Nanobody variants against a Synechococcales dienelactone hydrolase

The target is a dienelactone hydrolase from Synechococcales. The site lies mainly on a helix near its C-terminus and a neighbouring strand, with part of another helix and several loops around them.

Target sequence: MKSEWIVIKEGSVPLRCWWSKPSQGRDEIVEGPNRVALVLPEIFGVNNWVRSVADRLATRGIPALAMPLFSRTAPELELGYSEDNLIEGRRHKDSTSMEQILTDTYTAICWLNKQLDQPQITVIGFCFGGHAALITATMTEVRETFNFYGAGVSKTRPGGGAPSLELLPQVSGRLTCLCGTADPLIPTSDRQAIQAALRMQDPDEERLRYVEIIGADHGFMCEERDSFAAEASALGWHLLLESLER

Starting nanobody (VHH): EVQLLESGGGLVQPGGSLRLSCAASGFIHEVYIVSWVRQAPGKGPEWVSGISWTTHQAYYARSVEGRFTISRDNSKNTLYLQMNSLRAEDTAVYYCAKPDFRGQDVWDLVNWHRGQGTLVTVSS

Structure prediction before any mutation:
Amino acid sequence: MKSEWIVIKEGSVPLRCWWSKPSQGRDEIVEGPNRVALVLPEIFGVNNWVRSVADRLATRGIPALAMPLFSRTAPELELGYSEDNLIEGRRHKDSTSMEQILTDTYTAICWLNKQLDQPQITVIGFCFGGHAALITATMTEVRETFNFYGAGVSKTRPGGGAPSLELLPQVSGRLTCLCGTADPLIPTSDRQAIQAALRMQDPDEERLRYVEIIGADHGFMCEERDSFAAEASALGWHLLLESLER
Amino acid sequence: EVQLLESGGGLVQPGGSLRLSCAASGFIHEVYIVSWVRQAPGKGPEWVSGISWTTHQAYYARSVEGRFTISRDNSKNTLYLQMNSLRAEDTAVYYCAKPDFRGQDVWDLVNWHRGQGTLVTVSS
Repeated sequence: MKSEWIVIKEGSVPLRCWWSKPSQGRDEIVEGPNRVALVLPEIFGVNNWVRSVADRLATRGIPALAMPLFSRTAPELELGYSEDNLIEGRRHKDSTSMEQILTDTYTAICWLNKQLDQPQITVIGFCFGGHAALITATMTEVRETFNFYGAGVSKTRPGGGAPSLELLPQVSGRLTCLCGTADPLIPTSDRQAIQAALRMQDPDEERLRYVEIIGADHGFMCEERDSFAAEASALGWHLLLESLER
Repeated sequence: EVQLLESGGGLVQPGGSLRLSCAASGFIHEVYIVSWVRQAPGKGPEWVSGISWTTHQAYYARSVEGRFTISRDNSKNTLYLQMNSLRAEDTAVYYCAKPDFRGQDVWDLVNWHRGQGTLVTVSS
């Protein structure tokens, strides 16, 4: 596995991304689909933990690009999890629109298409990045999306307008939304709205899947946060890897 | 010391059914999600299904959803996997398993604590 910082300059703003590539394995090359992951961060930027997500995917044979969401206000943001860092990260989130998210994720997807021959693209996002992943899932290039505890999808849209859940009819790929029941940013009414919207669009629940994890808090996947929950994190990882390694 | 003992494997024809059991000792109150993991010959381990010990909420890999049912019996300290509509690709050694929360990455199945496994062969 090799990982490096790169800068994607083909779009409206430079994107400083973490690019993680697997070591070549003869058997994986012959048998598997050509897959790549696009990793969308929390409000703390492409920090150590987010880079570790990309690195772990690469050790499993899946190239991964972790991209920034705040390239117009903080292009190199890497925050820890203190209260002051939370306040700063929220300011960048509040300045970010759906149009900017789509512009930047499209730029990253185009770059990935140049690096790999017609890759199958999976978008994986955490917290605000989960919300951004749902938005990005509206692109026909996206085969599958994992929205880990993306807050506000039932009530808001970055930059204003109708809630992002109303975009679901435009999602042609697979989508999994994972929420914890102890997450104060996604209360019961919001989780119910998410589940209902997914069922309305896909009554058989084969393409659009809701996963609820009892007792899990916001950020349950992140080992560096107090909200980390090892059992919930293990479930999240195995649902993701089972899908990616098929 | 934690011990896991899988049983119920065997040879079955495609479309058939098997029920696997895992007897557990010495860990029950400390484990919130217990899983079945399988490993086909020449392949890495694959997570199949998990169940919350405390809430009984069940989770499945997409490859087995609708065909397999995980359950547990609190009074018997036993985990079950009912496997229906079996396919050739379900051929594997099946393990019951749990992550080791002390000093191991929970995302890497290679490091999970597991029993010796039970072989399921699906062949005509």

Both chains are numbered sequentially as shown, with no antibody numbering scheme. However plausible they look, the structures and binding effects described here are computed and have not been measured. Each mutant is made from the incumbent, the best design so far, and compared with it.

Y59->K, in the nanobody's CDR2, is predicted to diminish binding. The tyrosine lies against target V211 and L235 and hydrogen-bonds to the backbone of target E212. With lysine, the nanobody cannot be placed reliably. A flexible, charged chain is probably a poor substitute for a ring that covers a hydrophobic patch while holding a polar group in position.

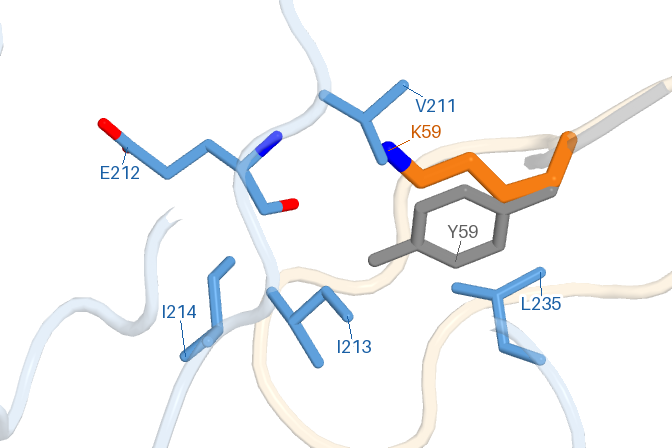
Y59->K laid onto the earlier pose near target V211, E212 and L235, with the old side chain gray, the new one orange and target residues blue. Only one of the repeated predictions is pictured each time, with dashes for its possible hydrogen bonds; the text goes by what most predictions agree on, which may be fewer bonds.

Y59->N also comes out behind in the prediction. Asparagine can form hydrogen bonds, but it is probably too short and polar to stand in for tyrosine against target V211, E212 and L235. The binding geometry is again uncertain, and Y59 stays.

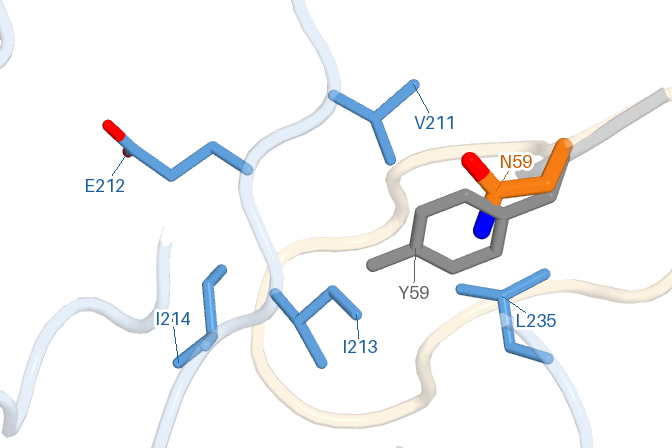
Y59->N laid onto the earlier pose, with target V211 to I214 and L235.

For T55->V, also in CDR2, the predicted effect is neutral. Valine has nearly the shape of threonine and rests against target I214 as threonine does, while nanobody Q57 loses its hydrogen bond to the backbone of target E212. Trading a hydroxyl for a methyl brings no net benefit, so the starting design remains the incumbent.

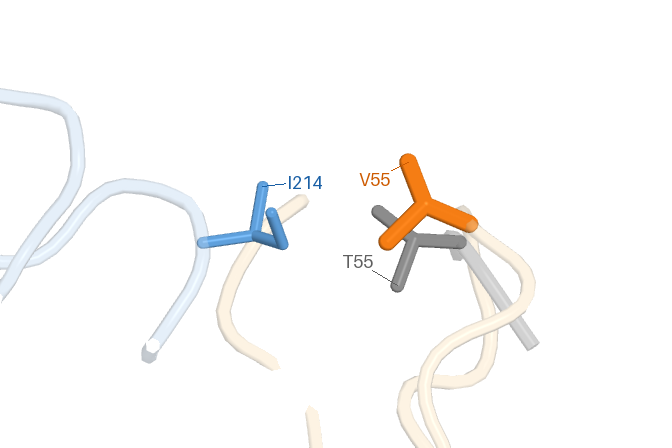
T55->V beside target I214.

The CDR3 swap L109->S gives a large predicted loss. Leucine leans on target H238 in the C-terminal helix, whereas the serine mutant has no dependable placement. A small polar side chain presumably leaves that part of the helix uncovered.

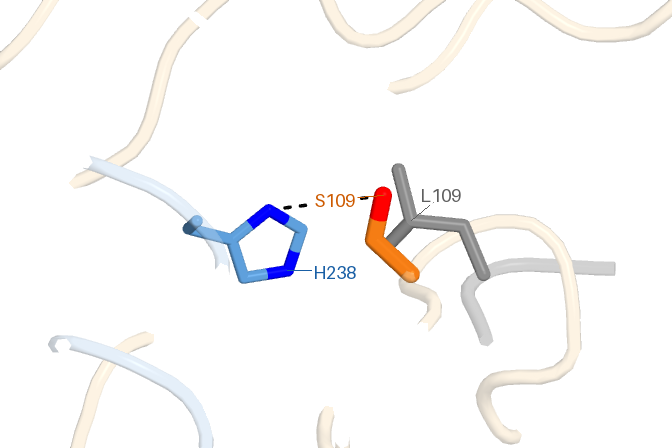
L109->S beside target H238.

Y32->A, in CDR1, is predicted to boost binding, and this mutant becomes the incumbent. The tyrosine presses against target E231, which the alanine only grazes. Less contact does not by itself explain a gain. One possibility is that the bulky ring crowds this end of the helix and a methyl group lets the loop settle more comfortably.

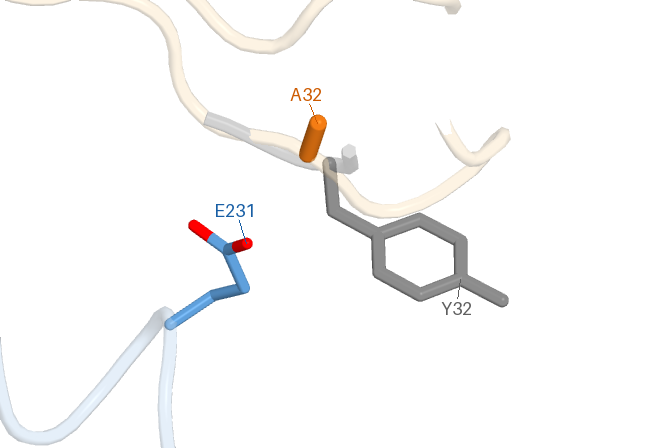
Y32->A beside target E231.

With Q57->S, in CDR2, the predicted effect is strongly negative. In the new incumbent, the glutamine makes only glancing contact with target E212 and I214, and serine keeps just a faint touch on I214. So small a difference does not account for the size of the loss, although the longer reach of glutamine may matter.

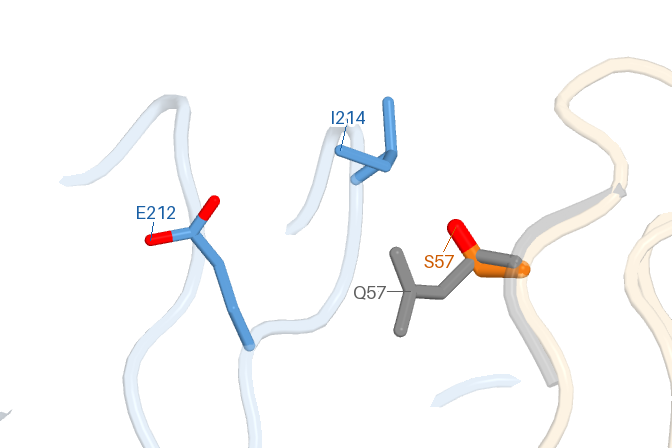
Q57->S with target E212 and I214.

L109->F comes out ahead in the prediction. Phenylalanine keeps the leucine's contact with target H238 and extends to target L241, suggesting that a larger, flat hydrophobic group covers this face of the helix better. Elsewhere, nanobody W47 gains a hydrogen bond to target H238, and nanobody Q57 settles against target I214 and bonds to its backbone. In exchange, nanobody I33 and F101 lose touch with target L235 and A230, respectively, and nanobody Y59 loses its bond to the target E212 backbone. The incumbent is now Y32->A/L109->F.

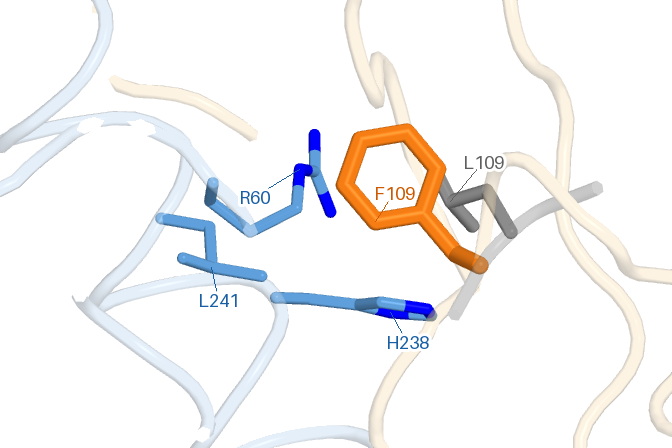
L109->F with target R60, H238 and L241.

D108->N, next door in CDR3, leaves predicted binding about the same. The aspartate only brushes target R60 in this incumbent, while asparagine forms a hydrogen bond with it. The new bond may simply offset the removal of a negative charge near the arginine. The swap is not kept.

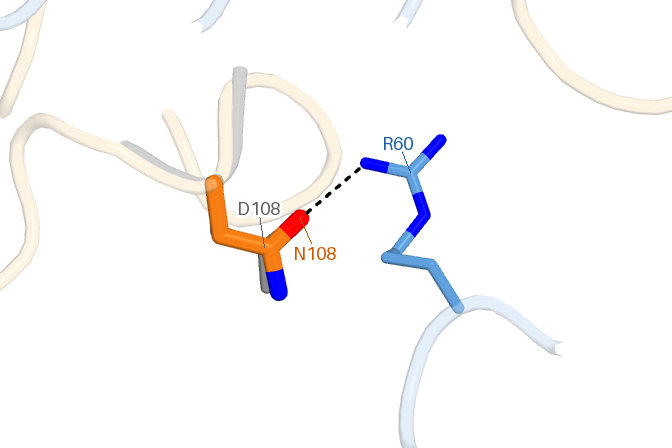
D108->N beside target R60.

S52->M, in CDR2, brings a predicted gain. Serine hydrogen-bonds to target E231, whereas methionine lies along that residue and also reaches target I213 and L235. Filling this largely hydrophobic space between strand and helix appears to be worth more than the polar bond. Nanobody Y59 also recovers its bond to the target E212 backbone, and in the framework, E46 meets target R246 while W47 meets target E242 but loses its hydrogen bond to target H238. Y32->A/S52->M/L109->F becomes the incumbent.

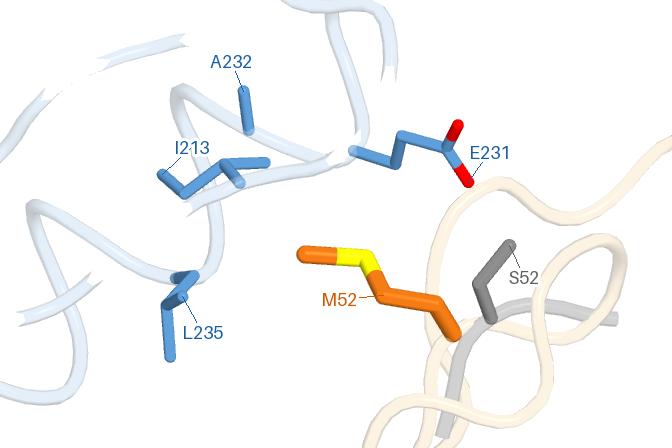
S52->M with target I213, E231, A232 and L235.

W107->D, in CDR3, is predicted to diminish binding sharply. The tryptophan rests against target R56, R60 and W237, and without it the model finds no convincing arrangement of the complex. Aspartate might seem a natural partner for arginines, but arginine also stacks well on aromatic rings. The broad indole surface is probably what this patch needs.

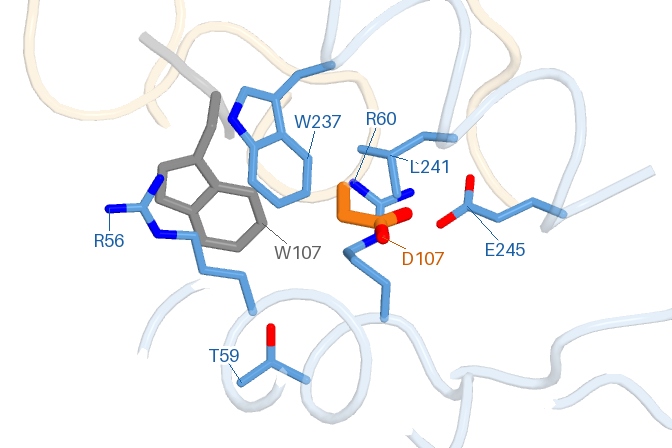
W107->D laid onto the earlier pose, with target residues including R56, R60 and W237.

The Q57->I mutant falls far behind in the prediction. In this incumbent, the glutamine hydrogen-bonds to the backbone of target E212 and I214 and also sits against I214. An isoleucine side chain could offer hydrophobic contact but cannot make those bonds, and the mutant's placement is uncertain. Taken with the serine result, this suggests that the position needs both length and a polar tip.

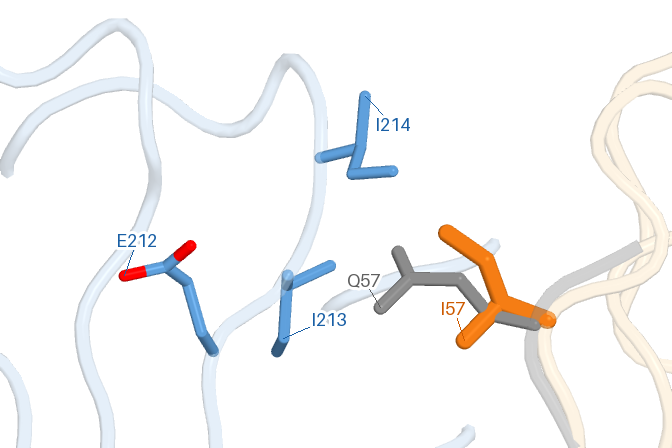
Q57->I laid onto the earlier pose, with target E212, I213 and I214.

For V110->D, in CDR3, the predicted effect is strongly negative. Valine makes nonpolar contact with target R60, and aspartate replaces this with a salt bridge. However, nanobody S35 loses its hydrogen bond to target H238, the backbone of nanobody R62 loses its bond to target E242, and nanobody E46 ends up near the like charge of E242. These disturbances, along with the cost of stripping water from a carboxylate, plausibly outweigh the new ion pair.

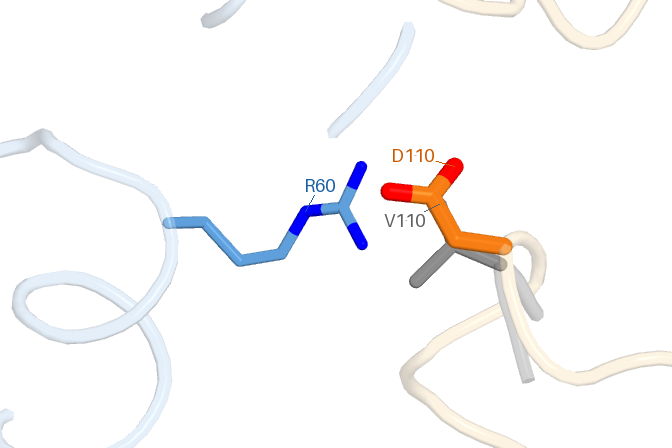
V110->D beside target R60.

Y59->N, made this time in the Y32->A/S52->M/L109->F background, gives a large predicted loss. The tyrosine here still covers target V211 and L235 and bonds to the target E212 backbone, and asparagine once more leaves the complex poorly defined. The swaps carried forward do not appear to make the ring dispensable.

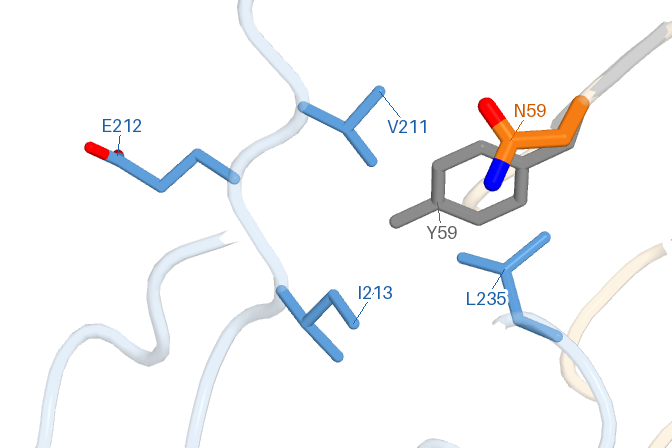
Y59->N laid onto the earlier pose, with target V211, E212, I213 and L235.

Y59->R comes out far behind in the prediction too. The nanobody adopts a different pose, in which the arginine has no consistent partner on the target. As with lysine, length and hydrogen-bond donors seem unable to replace an aromatic ring over target V211 and L235.

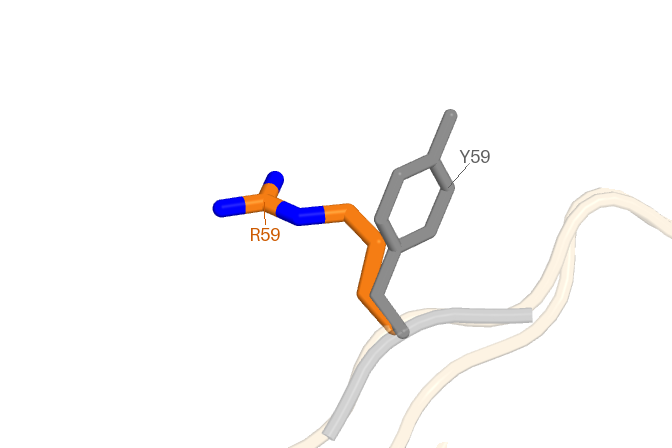
Y59->R with the old binder laid onto the new pose and no target residue close enough to be drawn.

F109->I, in CDR3, is predicted to diminish binding greatly. Isoleucine still touches target H238 but falls short of target L241. The hydrogen bond from nanobody S35 to target H238 also goes, as do the contacts of nanobody E46 and W47 with target R246 and E242, respectively. Alongside leucine and serine, this suggests that hydrophobicity helps at position 109 but that reach and shape count as well.

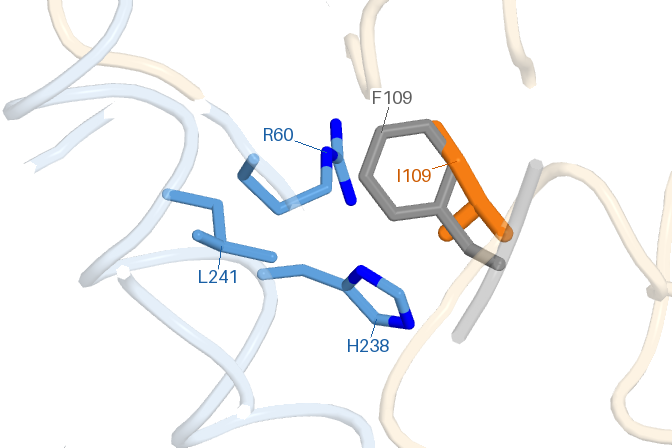
F109->I with target R60, H238 and L241.

The CDR1 swap S35->A produces a large predicted loss. Serine hydrogen-bonds to target H238, and the alanine mutant cannot be positioned with any certainty. Since only a hydroxyl is removed, that bond is the likely reason: a histidine enclosed by bulky side chains generally benefits from a polar partner.

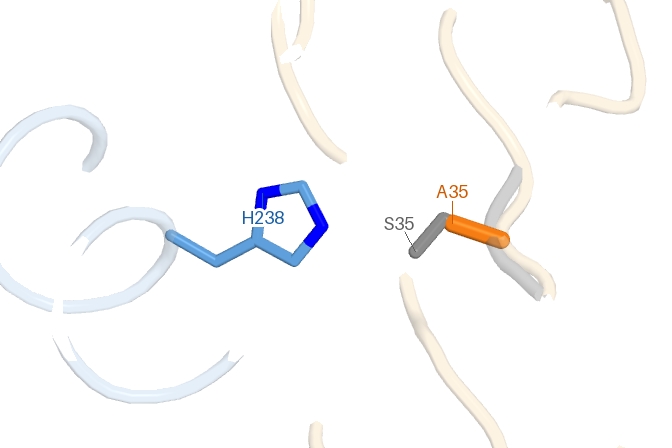
S35->A laid onto the earlier pose, beside target H238.

The best design overall is Y32->A/S52->M/L109->F. It comes out far ahead of the starting nanobody in the prediction, and its interface is modelled with confidence.

Final sequence: EVQLLESGGGLVQPGGSLRLSCAASGFIHEVAIVSWVRQAPGKGPEWVSGIMWTTHQAYYARSVEGRFTISRDNSKNTLYLQMNSLRAEDTAVYYCAKPDFRGQDVWDFVNWHRGQGTLVTVSS

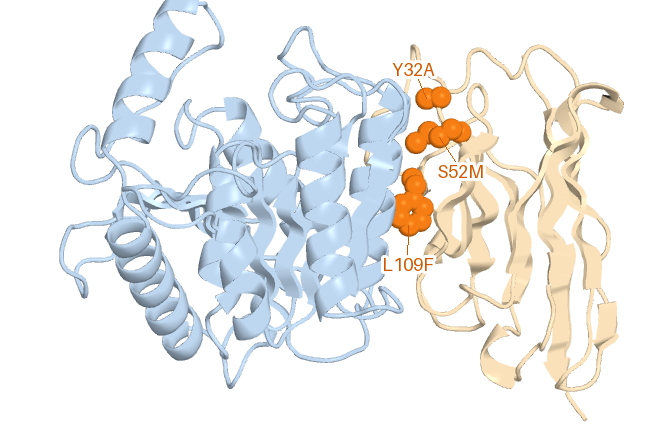
The whole final complex, with the target pale blue, the nanobody pale orange and the side chains of Y32->A/S52->M/L109->F as orange spheres.

Along the target strand, the predictions favor a binder that combines hydrophobic cover with hydrogen bonds to the backbone. In CDR2, that means tyrosine at 59 over target V211 and L235, glutamine at 57 reaching the backbone of target E212 and I214, and methionine at 52 against target I213 and L235. On the target's C-terminal helix, they favor phenylalanine at binder position 109 spanning H238 and L241, a serine hydroxyl at 35 for H238, and a small alanine over tyrosine at 32 beside E231. Around target R60, they favor the broad ring of binder W107 and the nonpolar V110. Framework residues E46, W47 and R62 also contact the target in the final model, but no swap tests them.

Valine at binder position 55 and asparagine at 108 make little predicted difference in the backgrounds where they appear. The changes to avoid, going by the predictions, are charged or small polar replacements for Y59, a short or purely hydrophobic side chain at 57, smaller side chains at 109, removal of the hydroxyl at 35, and aspartate at 107 or 110, even with target arginines close by.